Reading an antibody interface on a pirin domain

The antibody covered a patch of strands and loops on a Pirin C-terminal domain-containing protein from Gammaproteobacteria. This surface combined the target's N-terminus, a loop with neighbouring tryptophan and phenylalanine rings, and several lysines and arginines. Every structure here was computed, and every statement about binding was inferred from those models without measurement.

The target: MRKTFEFEVKGHNVKITNSWFSGAKLYVNGDLKDTDKTRVARGDVALLATNLGEAGFLQIKPLSTPFTVEMDAYLVVGNNSEHVYSSHKQLNQ

The starting Fv: VH: EVQLQESGPSLVKPSQTLSLTCSVTGDSITSDDWSWIRKFPGNKLEYMGYIDVDGDTEYHPSLKSRISITRDTSKNQYYLQLNSVTTEDTATYYCASNEKMVWGAGTTVTVSS VL: DIVLTQSPATLSVTPGDSVSLSCRASQSVYYFLHWYQQKSHESPRLLIKYATTRESGIPSRFSGSGSGTDFTLSINSVETEDFGMYFCQQTFLFPYTFGGGTKLEIK

Modelled complex:
């Protein structure tokens, strides 16, 4: 099973792929930035991350269940963390 | 419908390189992860490694120093190279799709003088 | 490496019997456990994926149960075409591993 998540943050195109066989990959503007092979994720740990330069530090918190995988993304700038994407929650913007 | 077919020599001498080809039809080789699995005499199965959709590989730690899995997307094929073989590498070799979990028919390779 | 222990090694039955095959993992593999059938001179055929999901085209007499460390493949009313080898595989932690197999044979 393979699932793709796509969104934009601060002008960057972000793509996350998850394979239940081979793990998760984080791409920014088409470039692979991080991989993670954790098989069961509880949604509270940034298992994928990359620096977006002046835009901030992007963190991805996967949540896996027997039937699906979901992703939450946070942009960290200094001491502030903003929830910028969710595949399964409505965000307050 | 995806089909996988192994090809290569049935006999390889000790210390030589074992080279196998997997030909894939019914699916693009860039749409899945592709693995090599071998079955030893006595029915023991070993997952040797895979090449993923981006061309990145994962290898069994015991083989990491002598294994290579590569692909040619224009031919829709992927390959196994196993260097410095010994008689302990005698097995039936299978190619397989990770996501579809479909296996080829297998090819028996004997390593002997 | 995660060791998968299959039992029994051989299971002798008459067609029409119902049977259960066991696969036990040396540590939790959660639901990343798959069942294959392999008959003589054939490639392995996927029966059950992710512990409980029957593959398309597999007869309903095959079912999988369990999670974590203890898994069962059940065959309700064995048919003559069901005789052969059965393997479990884990895909939770690399290197992925297989059980030693259970031979299902005619009594």
């Amino acid at each position: 099973m393979r699932k793709t998540f796509e969104f934009e943050v601060k002008g960057h195109n972000v793509k996350i792929t998850n394979s239940w066989f081979s793990g998760a990959k984080l791409y920014v503007n088409g470039d692979l930035k991080d991989t993670d092979k954790t098989r069961v994720a509880r949604g509270d740990v940034a298992l994928l991350a990359t620096n977006l330069g002046e835009a901030g530090f992007l963190q991805i918190k996967p949540l896996s269940t027997p039937f699906t995988v979901e992703m939450d993304a946070y942009l960290v700038v200094g001491n502030n963390s903003e929830h910028v994407y969710s595949s399964h929650k409505q965000l307050n913007q | 419908e995806v089909q996988l077919q192994e090809s290569g020599p049935s006999l390889v001498k000790p210390s030589q390189t074992l080279s196998l080809t997997c030909s894939v039809t019914g699916d693009s080789i860039t749409s899945d992860d592709w693995s090599w699995i071998r079955k030893f005499p006595g029915n023991k199965l070993e997952y040797m490694g895979y090449i993923d959709v981006d061309g990145d590989t994962e290898y069994h730690p015991s083989l990491k120093s002598r294994i290579s899995i590569t692909r040619d997307t224009s031919k829709n094929q992927y390959y196994l190279q196993l260097n410095s073989v010994t008689t302990e590498d005698t097995a039936t070799y299978y190619c397989a799709s990770n996501e579809k979990m479909v296996w080829g028919a297998g090819t028996t390779v004997t390593v002997s003088s | 490496d995660i060791v998968l222990t299959q039992s029994p090694a051989t299971l002798s039955v008459t067609p029409g019997d119902s049977v259960s095959l066991s696969c036990r993992a040396s540590q939790s593999v959660y639901y990343f456990l798959h069942w294959y059938q392999q008959k003589s001179h054939e490639s392995p055929r996927l029966l059950i994926k992710y512990a409980t999901t029957r593959e398309s085209g597999i007869p309903s007499r095959f079912s999988g149960s369990g999670s974590g460390t203890d898994f069962t493949l059940s065959i309700n009313s064995v048919e003559t075409e069901d005789f052969g080898m059965y393997f479990c595989q884990q895909t939770f932690l690399f290197p992925y591993t297989f059980g030693g197999g259970t031979k299902l044979e005619i009594k």

Numbering runs sequentially along each chain rather than by an antibody scheme. Antibody residues carry VH or VL, and residues without that label belong to the target. Each design was made from the best so far, called the reference, and compared with it.

Design 1. VH E99Y replaced a CDR-H3 glutamate that lay against Met1 and hydrogen-bonded to its backbone and to Ser19. The design ranked far worse. No reliable pose emerged, but a bulky, neutral ring was probably a poor substitute for a carboxylate beside the target's N-terminus.

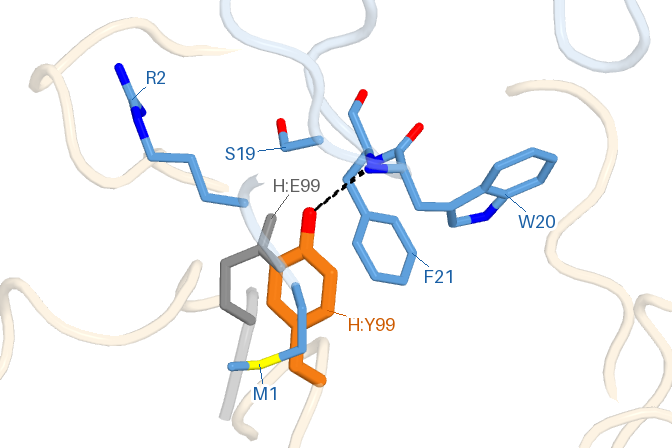
VH E99Y beside the target's Met1, Arg2 and Ser19, with the old side chain gray, the new one orange and target residues blue. Here and below, any dashes link polar atoms that lie close in one sampled model; the discussion ignores those that don't recur across predictions.

Design 2. VH Y50Q/N98I changed a CDR-H2 tyrosine resting on Ser22 and a CDR-H3 asparagine resting on Phe21. The pair was predicted to bind much more weakly. The complex could not be modelled with confidence. Either mutation might have spoiled the fit around that target loop.

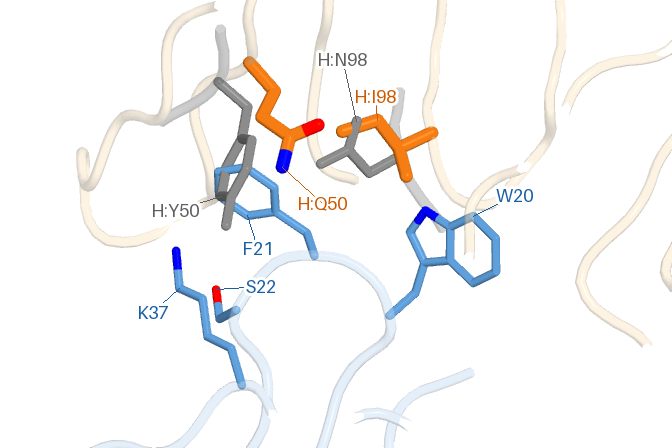
VH Y50Q/N98I with the target's Trp20, Phe21, Ser22 and Lys37.

Design 3. In CDR-H1, VH D33W removed an aspartate that formed a salt bridge with Arg2 and a hydrogen bond with Ser22. It ranked far below the reference, and its placement was uncertain. Tryptophan cannot pair with a positive charge as aspartate does, and it may also have crowded the site.

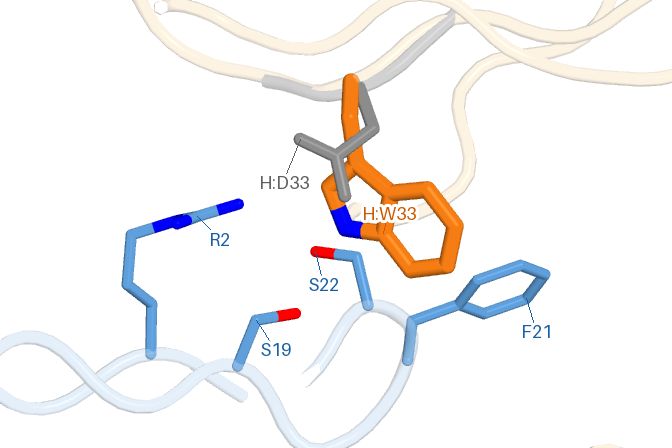
VH D33W laid onto the reference pose, near the target's Arg2, Ser19, Phe21 and Ser22.

Design 4. VH E99V was combined with VL Y96F. The glutamate had engaged Met1 and Ser19, while the CDR-L3 tyrosine had packed against Phe21 and hydrogen-bonded to its backbone. Predicted binding was much weaker, with no dependable pose. Both mutations removed polar groups, though design 1 suggested that losing the glutamate could have been enough.

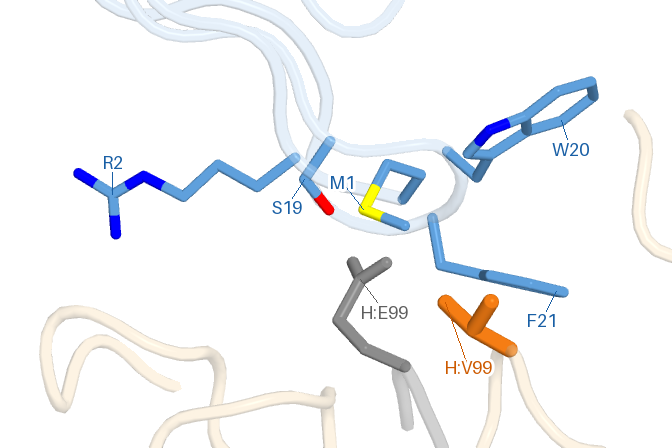
VH E99V among the target's Met1, Arg2, Ser19, Trp20 and Phe21.

Design 5. VH Y50T/D54T altered the tyrosine on Ser22 and a CDR-H2 aspartate that paired with Lys25 and both packed against and hydrogen-bonded to Tyr27. This design ranked far worse. Without a trustworthy model, the lost ring and the lost charge remained equally plausible causes.

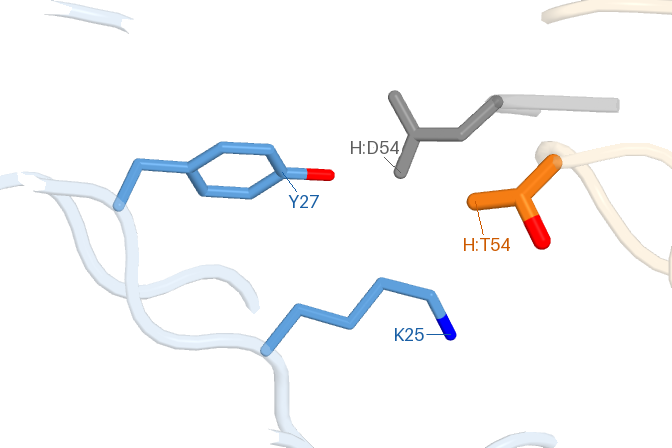
VH D54T next to the target's Lys25 and Tyr27.

Design 6. VH V53W/VL Y30I exchanged a CDR-H2 valine touching Arg2 and a CDR-L1 tyrosine touching Val40. The result fell far behind the reference, and the antibody found no convincing position. Tryptophan may have been too large beside Arg2, but the isoleucine could also have been responsible.

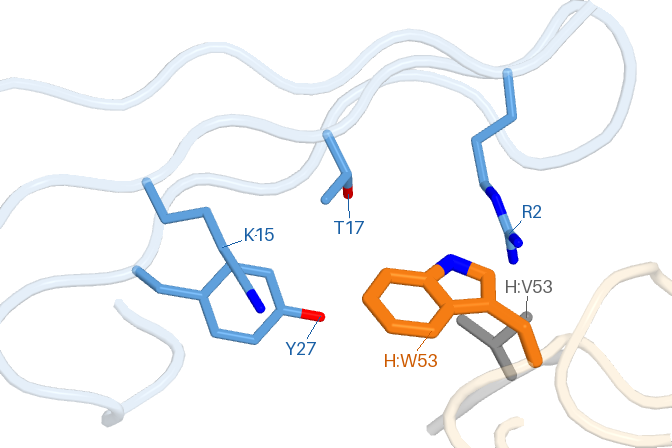
VH V53W with the target's Arg2, Lys15, Thr17 and Tyr27.

Design 7. VL Y50F took the hydroxyl off a CDR-L2 tyrosine that leaned on Trp20. The design was predicted to bind more tightly and became the reference. The phenylalanine kept Trp20 and also packed against Met1. In this setting, a plain ring may have settled more easily between those hydrophobic side chains.

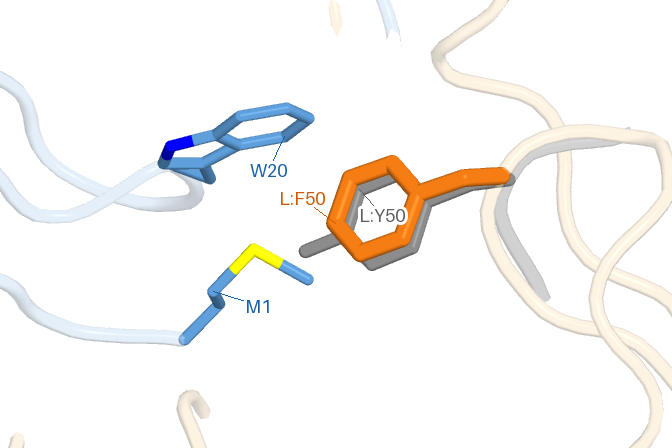
VL Y50F beside the target's Met1 and Trp20.

Design 8. VH E99I/VL Y96F revisited the positions of design 4. In the new reference, the glutamate also reached Arg2, including through a salt bridge, and the tyrosine also hydrogen-bonded to Arg39. The design ranked far worse and yielded no credible complex. Like tyrosine and valine, isoleucine lacked the charge that seemed to suit VH position 99, although the accompanying mutation clouded the comparison.

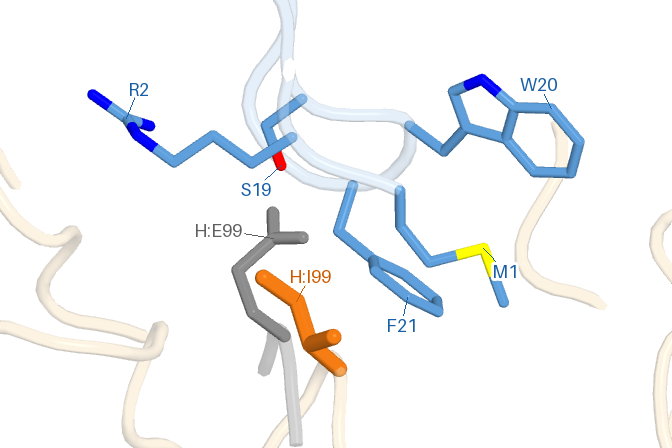
VH E99I near the target's Met1, Arg2 and Ser19.

Design 9. VH S31A/E58I replaced a serine that only grazed Arg2 and a glutamate that formed a salt bridge with Lys37. Binding was predicted to be weaker. The alanine made no lasting contact, and the isoleucine merely brushed Lys37. VH Asp56 also lost its salt bridge to Lys25, while VH Glu99 gained a backbone hydrogen bond with Met1. Lost charge pairing seemed the likeliest cost, though neither mutation was tried alone.

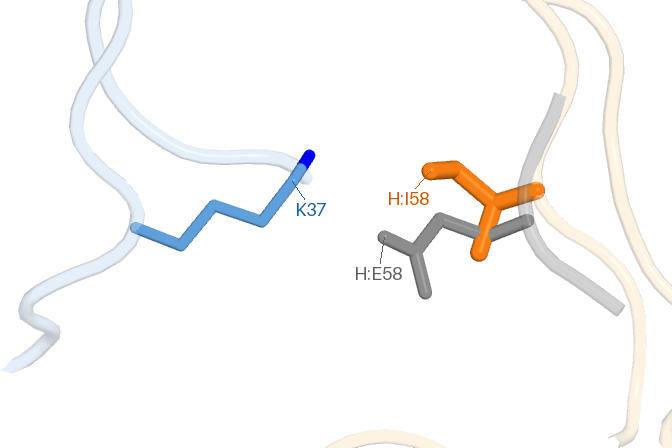
VH E58I facing the target's Lys37.

Design 10. VH D33R reversed the charge of the aspartate that held Arg2 and Ser22. It ranked much worse than the reference. The pose was unresolved, but an arginine facing Arg2 would be expected to repel it. Together with design 3, this suggested a need for an acid here.

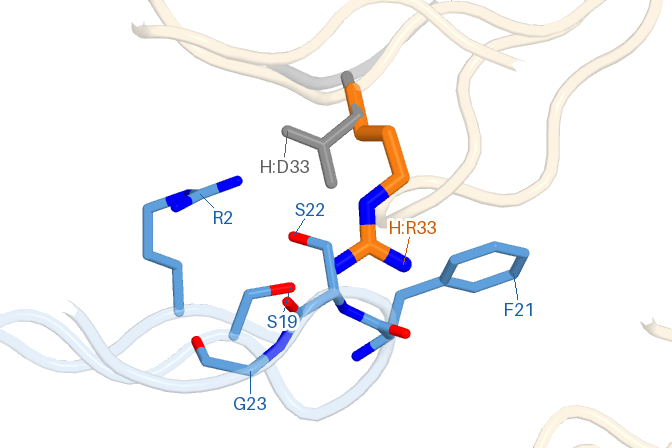
VH D33R laid onto the reference pose, near the target's Arg2, Ser19 and Ser22.

Design 11. VH V53S/VL F92G changed the valine, now in only faint contact with Arg2 and Tyr27, and a CDR-L3 phenylalanine packed against Arg39. The combination ranked worse. The serine hydrogen-bonded to Arg2, and the glycine backbone to Arg39. However, the ring's packing was gone, as was that of VH Asp54 on Tyr27 and VL Phe50 on Met1. The new hydrogen bonds apparently did not make up for the lost surface.

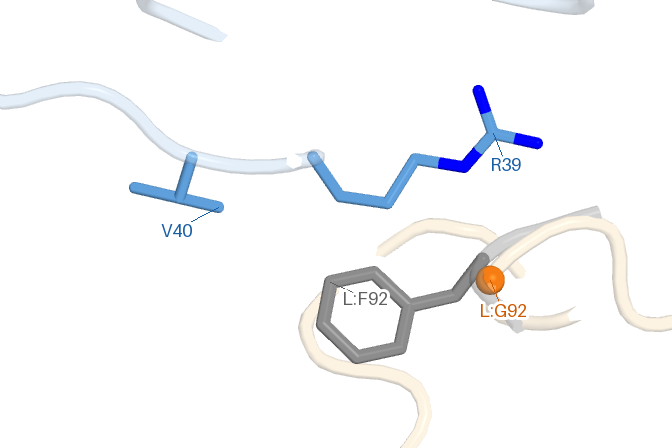
VL F92G with the target's Arg39 and Val40.

Design 12. VL T91Y enlarged a CDR-L3 threonine that touched Phe21 and used its backbone to hydrogen-bond to Arg39. Predicted binding dropped sharply. No pose was reliable enough to inspect, but several antibody side chains already surrounded Phe21, and there was probably no room for another ring.

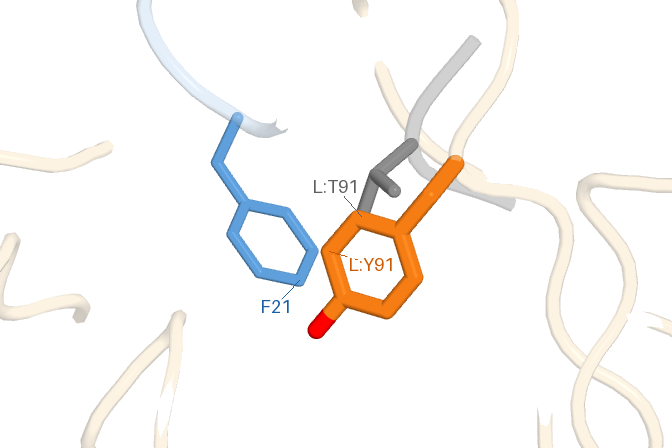
VL T91Y against the target's Phe21.

Design 13. VH D33E lengthened the acid contacting Arg2 and Ser22 by one carbon. It ranked about level with the reference, which was retained. The glutamate preserved both interactions and added a hydrogen bond to Ser19. Set against tryptophan and arginine, this implied that charge mattered more here than exact length.

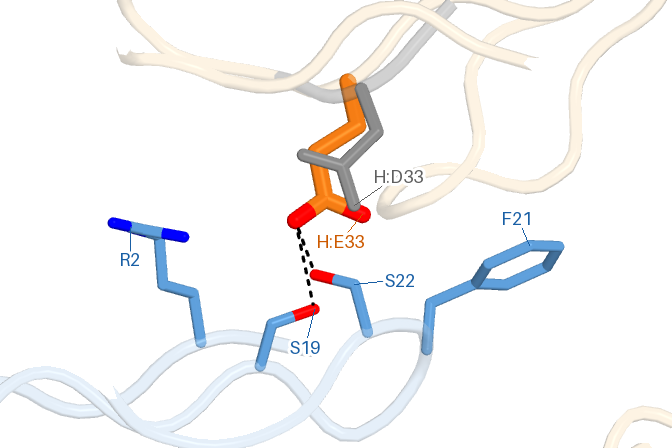
VH D33E with the target's Arg2, Ser19, Phe21 and Ser22.

Design 14. VH D52Y/VL Y96D replaced an aspartate paired with Lys25 and the tyrosine contacting Phe21 and Arg39. The design was predicted to bind far more weakly, and no firm pose was found. Removing an acid from the lysine or putting one beside the hydrophobic Phe21 could each have explained this.

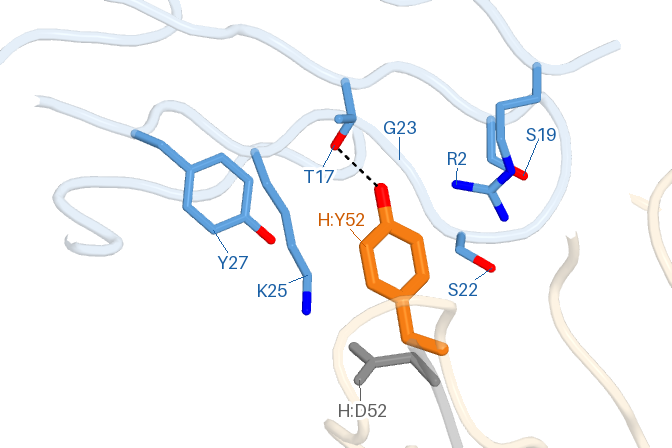
VH D52Y near the target's Arg2, Ser22, Lys25 and Tyr27.

Design 15. VH V53P/VL Y96F changed the valine skimming Arg2 and Tyr27, along with the tyrosine that packed on Phe21 and hydrogen-bonded to its backbone and to Arg39. The design ranked better, and both mutations were carried forward. Proline packed against Arg2, while phenylalanine stayed on Phe21 without the hydrogen bonds. VH Glu99 and VL Phe50 now packed against Phe21 too. Closer packing may have driven the gain, though neither mutation could claim it alone. Since VL Y96F was tolerated here, losing VH Glu99 looked the likelier problem in designs 4 and 8.

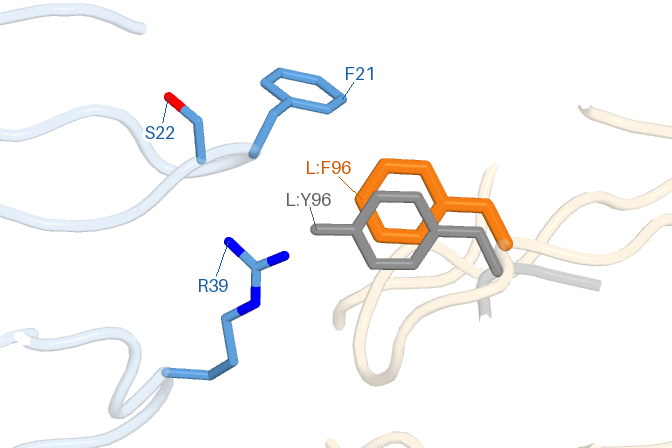
VL Y96F beside the target's Phe21, Ser22 and Arg39.

Design 16. VH P53S swapped the proline resting on Arg2 for serine. Predicted binding weakened. The serine hardly reached Arg2, VH Tyr50 lost a hydrogen bond to Lys37, and VH Glu99 and VL Phe50 no longer packed against Phe21. These distant losses suggested that the compact, rigid proline helped set the shape of CDR-H2 and the seating of the antibody.

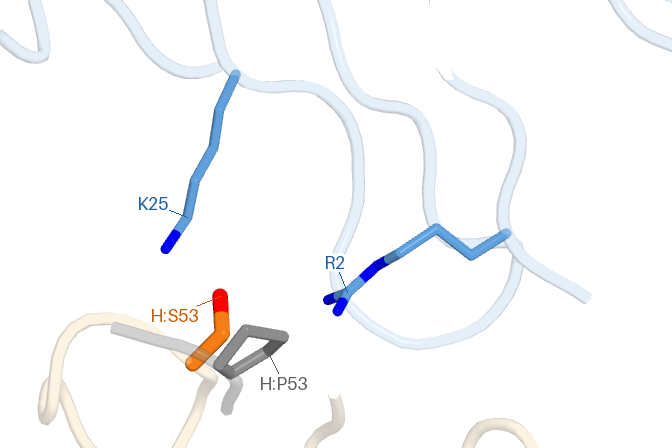
VH P53S with the target's Arg2 and Lys25.

Design 17. VL Y31W/F50Y enlarged a CDR-L1 tyrosine lying on Thr65 and Pro66 and restored the hydroxyl to the ring touching Met1, Trp20 and Phe21. The pair was predicted to bind more tightly and became the reference. The tryptophan spread across Trp20, Val40, Ser64, Thr65 and Pro66, and VL Tyr50 kept Trp20 while hydrogen-bonding to the Met1 backbone. VL Phe32 gained contact with Val40, whereas VH Glu99 lost its salt bridge to Arg2. Design 7 had favored phenylalanine at VL position 50, so the broader tryptophan was the more plausible source of the gain, but it was never tested alone.

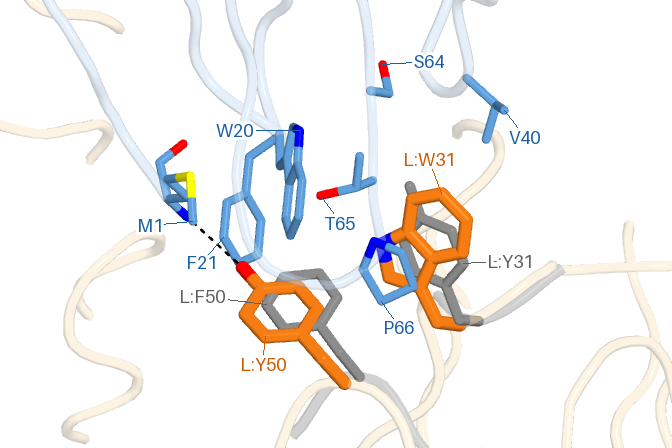
VL Y31W/F50Y with the target's Met1, Trp20, Val40, Ser64, Thr65 and Pro66.

Design 18. VH N98G removed the asparagine side chain that packed against Phe21. It ranked far worse. The glycine scarcely touched Phe21, and VH Asp33 abandoned Arg2 and Ser22 to pack on Phe21 and hydrogen-bond to the backbones of Trp20 and Phe21. VH Asp54 also lost its hydrogen bond to Tyr27. The asparagine had probably supported the surrounding polar network as well as filling space.

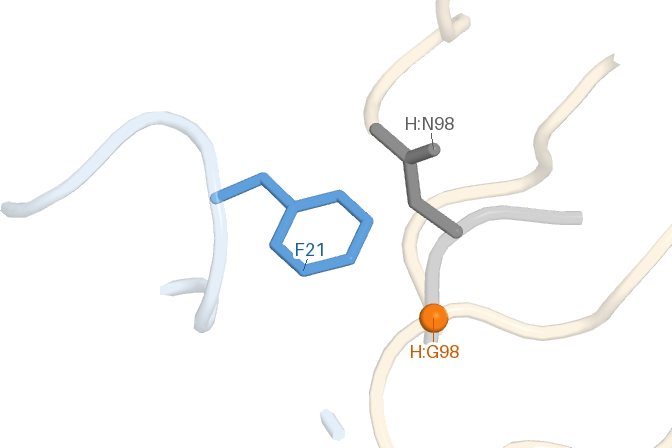
VH N98G next to the target's Phe21.

Design 17 was the best overall. It differed from the start by VH V53P and VL Y31W/Y96F, ranked far better than that design, and had a confidently predicted interface.

Its sequence: VH: EVQLQESGPSLVKPSQTLSLTCSVTGDSITSDDWSWIRKFPGNKLEYMGYIDPDGDTEYHPSLKSRISITRDTSKNQYYLQLNSVTTEDTATYYCASNEKMVWGAGTTVTVSS VL: DIVLTQSPATLSVTPGDSVSLSCRASQSVYWFLHWYQQKSHESPRLLIKYATTRESGIPSRFSGSGSGTDFTLSINSVETEDFGMYFCQQTFLFPFTFGGGTKLEIK

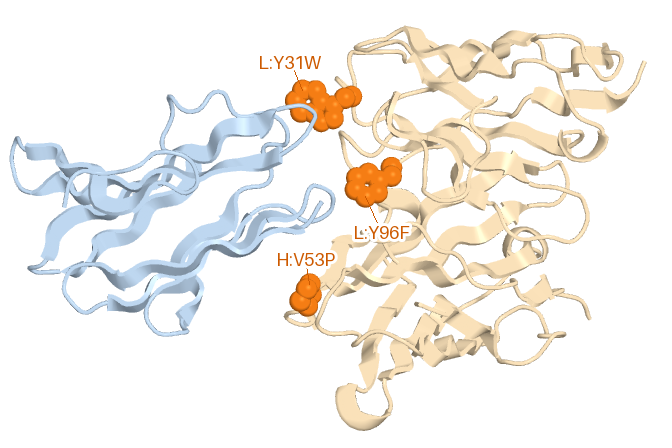
The final complex, with the target pale blue, the antibody pale orange and side chains that differ from the start as orange spheres.

On this target, the predictions favored acids facing the basic residues and the N-terminus. VH position 33 took aspartate or glutamate against Arg2, and every design that replaced VH Glu99, beside Met1 and Arg2, ranked far worse. VH Asp52, Asp54 and Asp56 met Lys25, and VH Glu58 met Lys37, though the evidence for these acids came only from contacts and paired mutations. At VH position 53, proline was preferred to serine.

They also favored close packing around the target's hydrophobic residues. Phe21 sat among VH Asn98 and Met101 and VL Thr91 and Phe96. The best design placed aromatic rings over Trp20, Arg39, Val40 and Pro66, with tryptophan at VL position 31, phenylalanine at 32 and 92, and tyrosine at 30 and 50, the last of which also accepted phenylalanine. The changes to avoid, by these models, were neutralizing or reversing the acids, forcing a large ring into VL position 91, and stripping away side chains that packed against Phe21 or Arg39.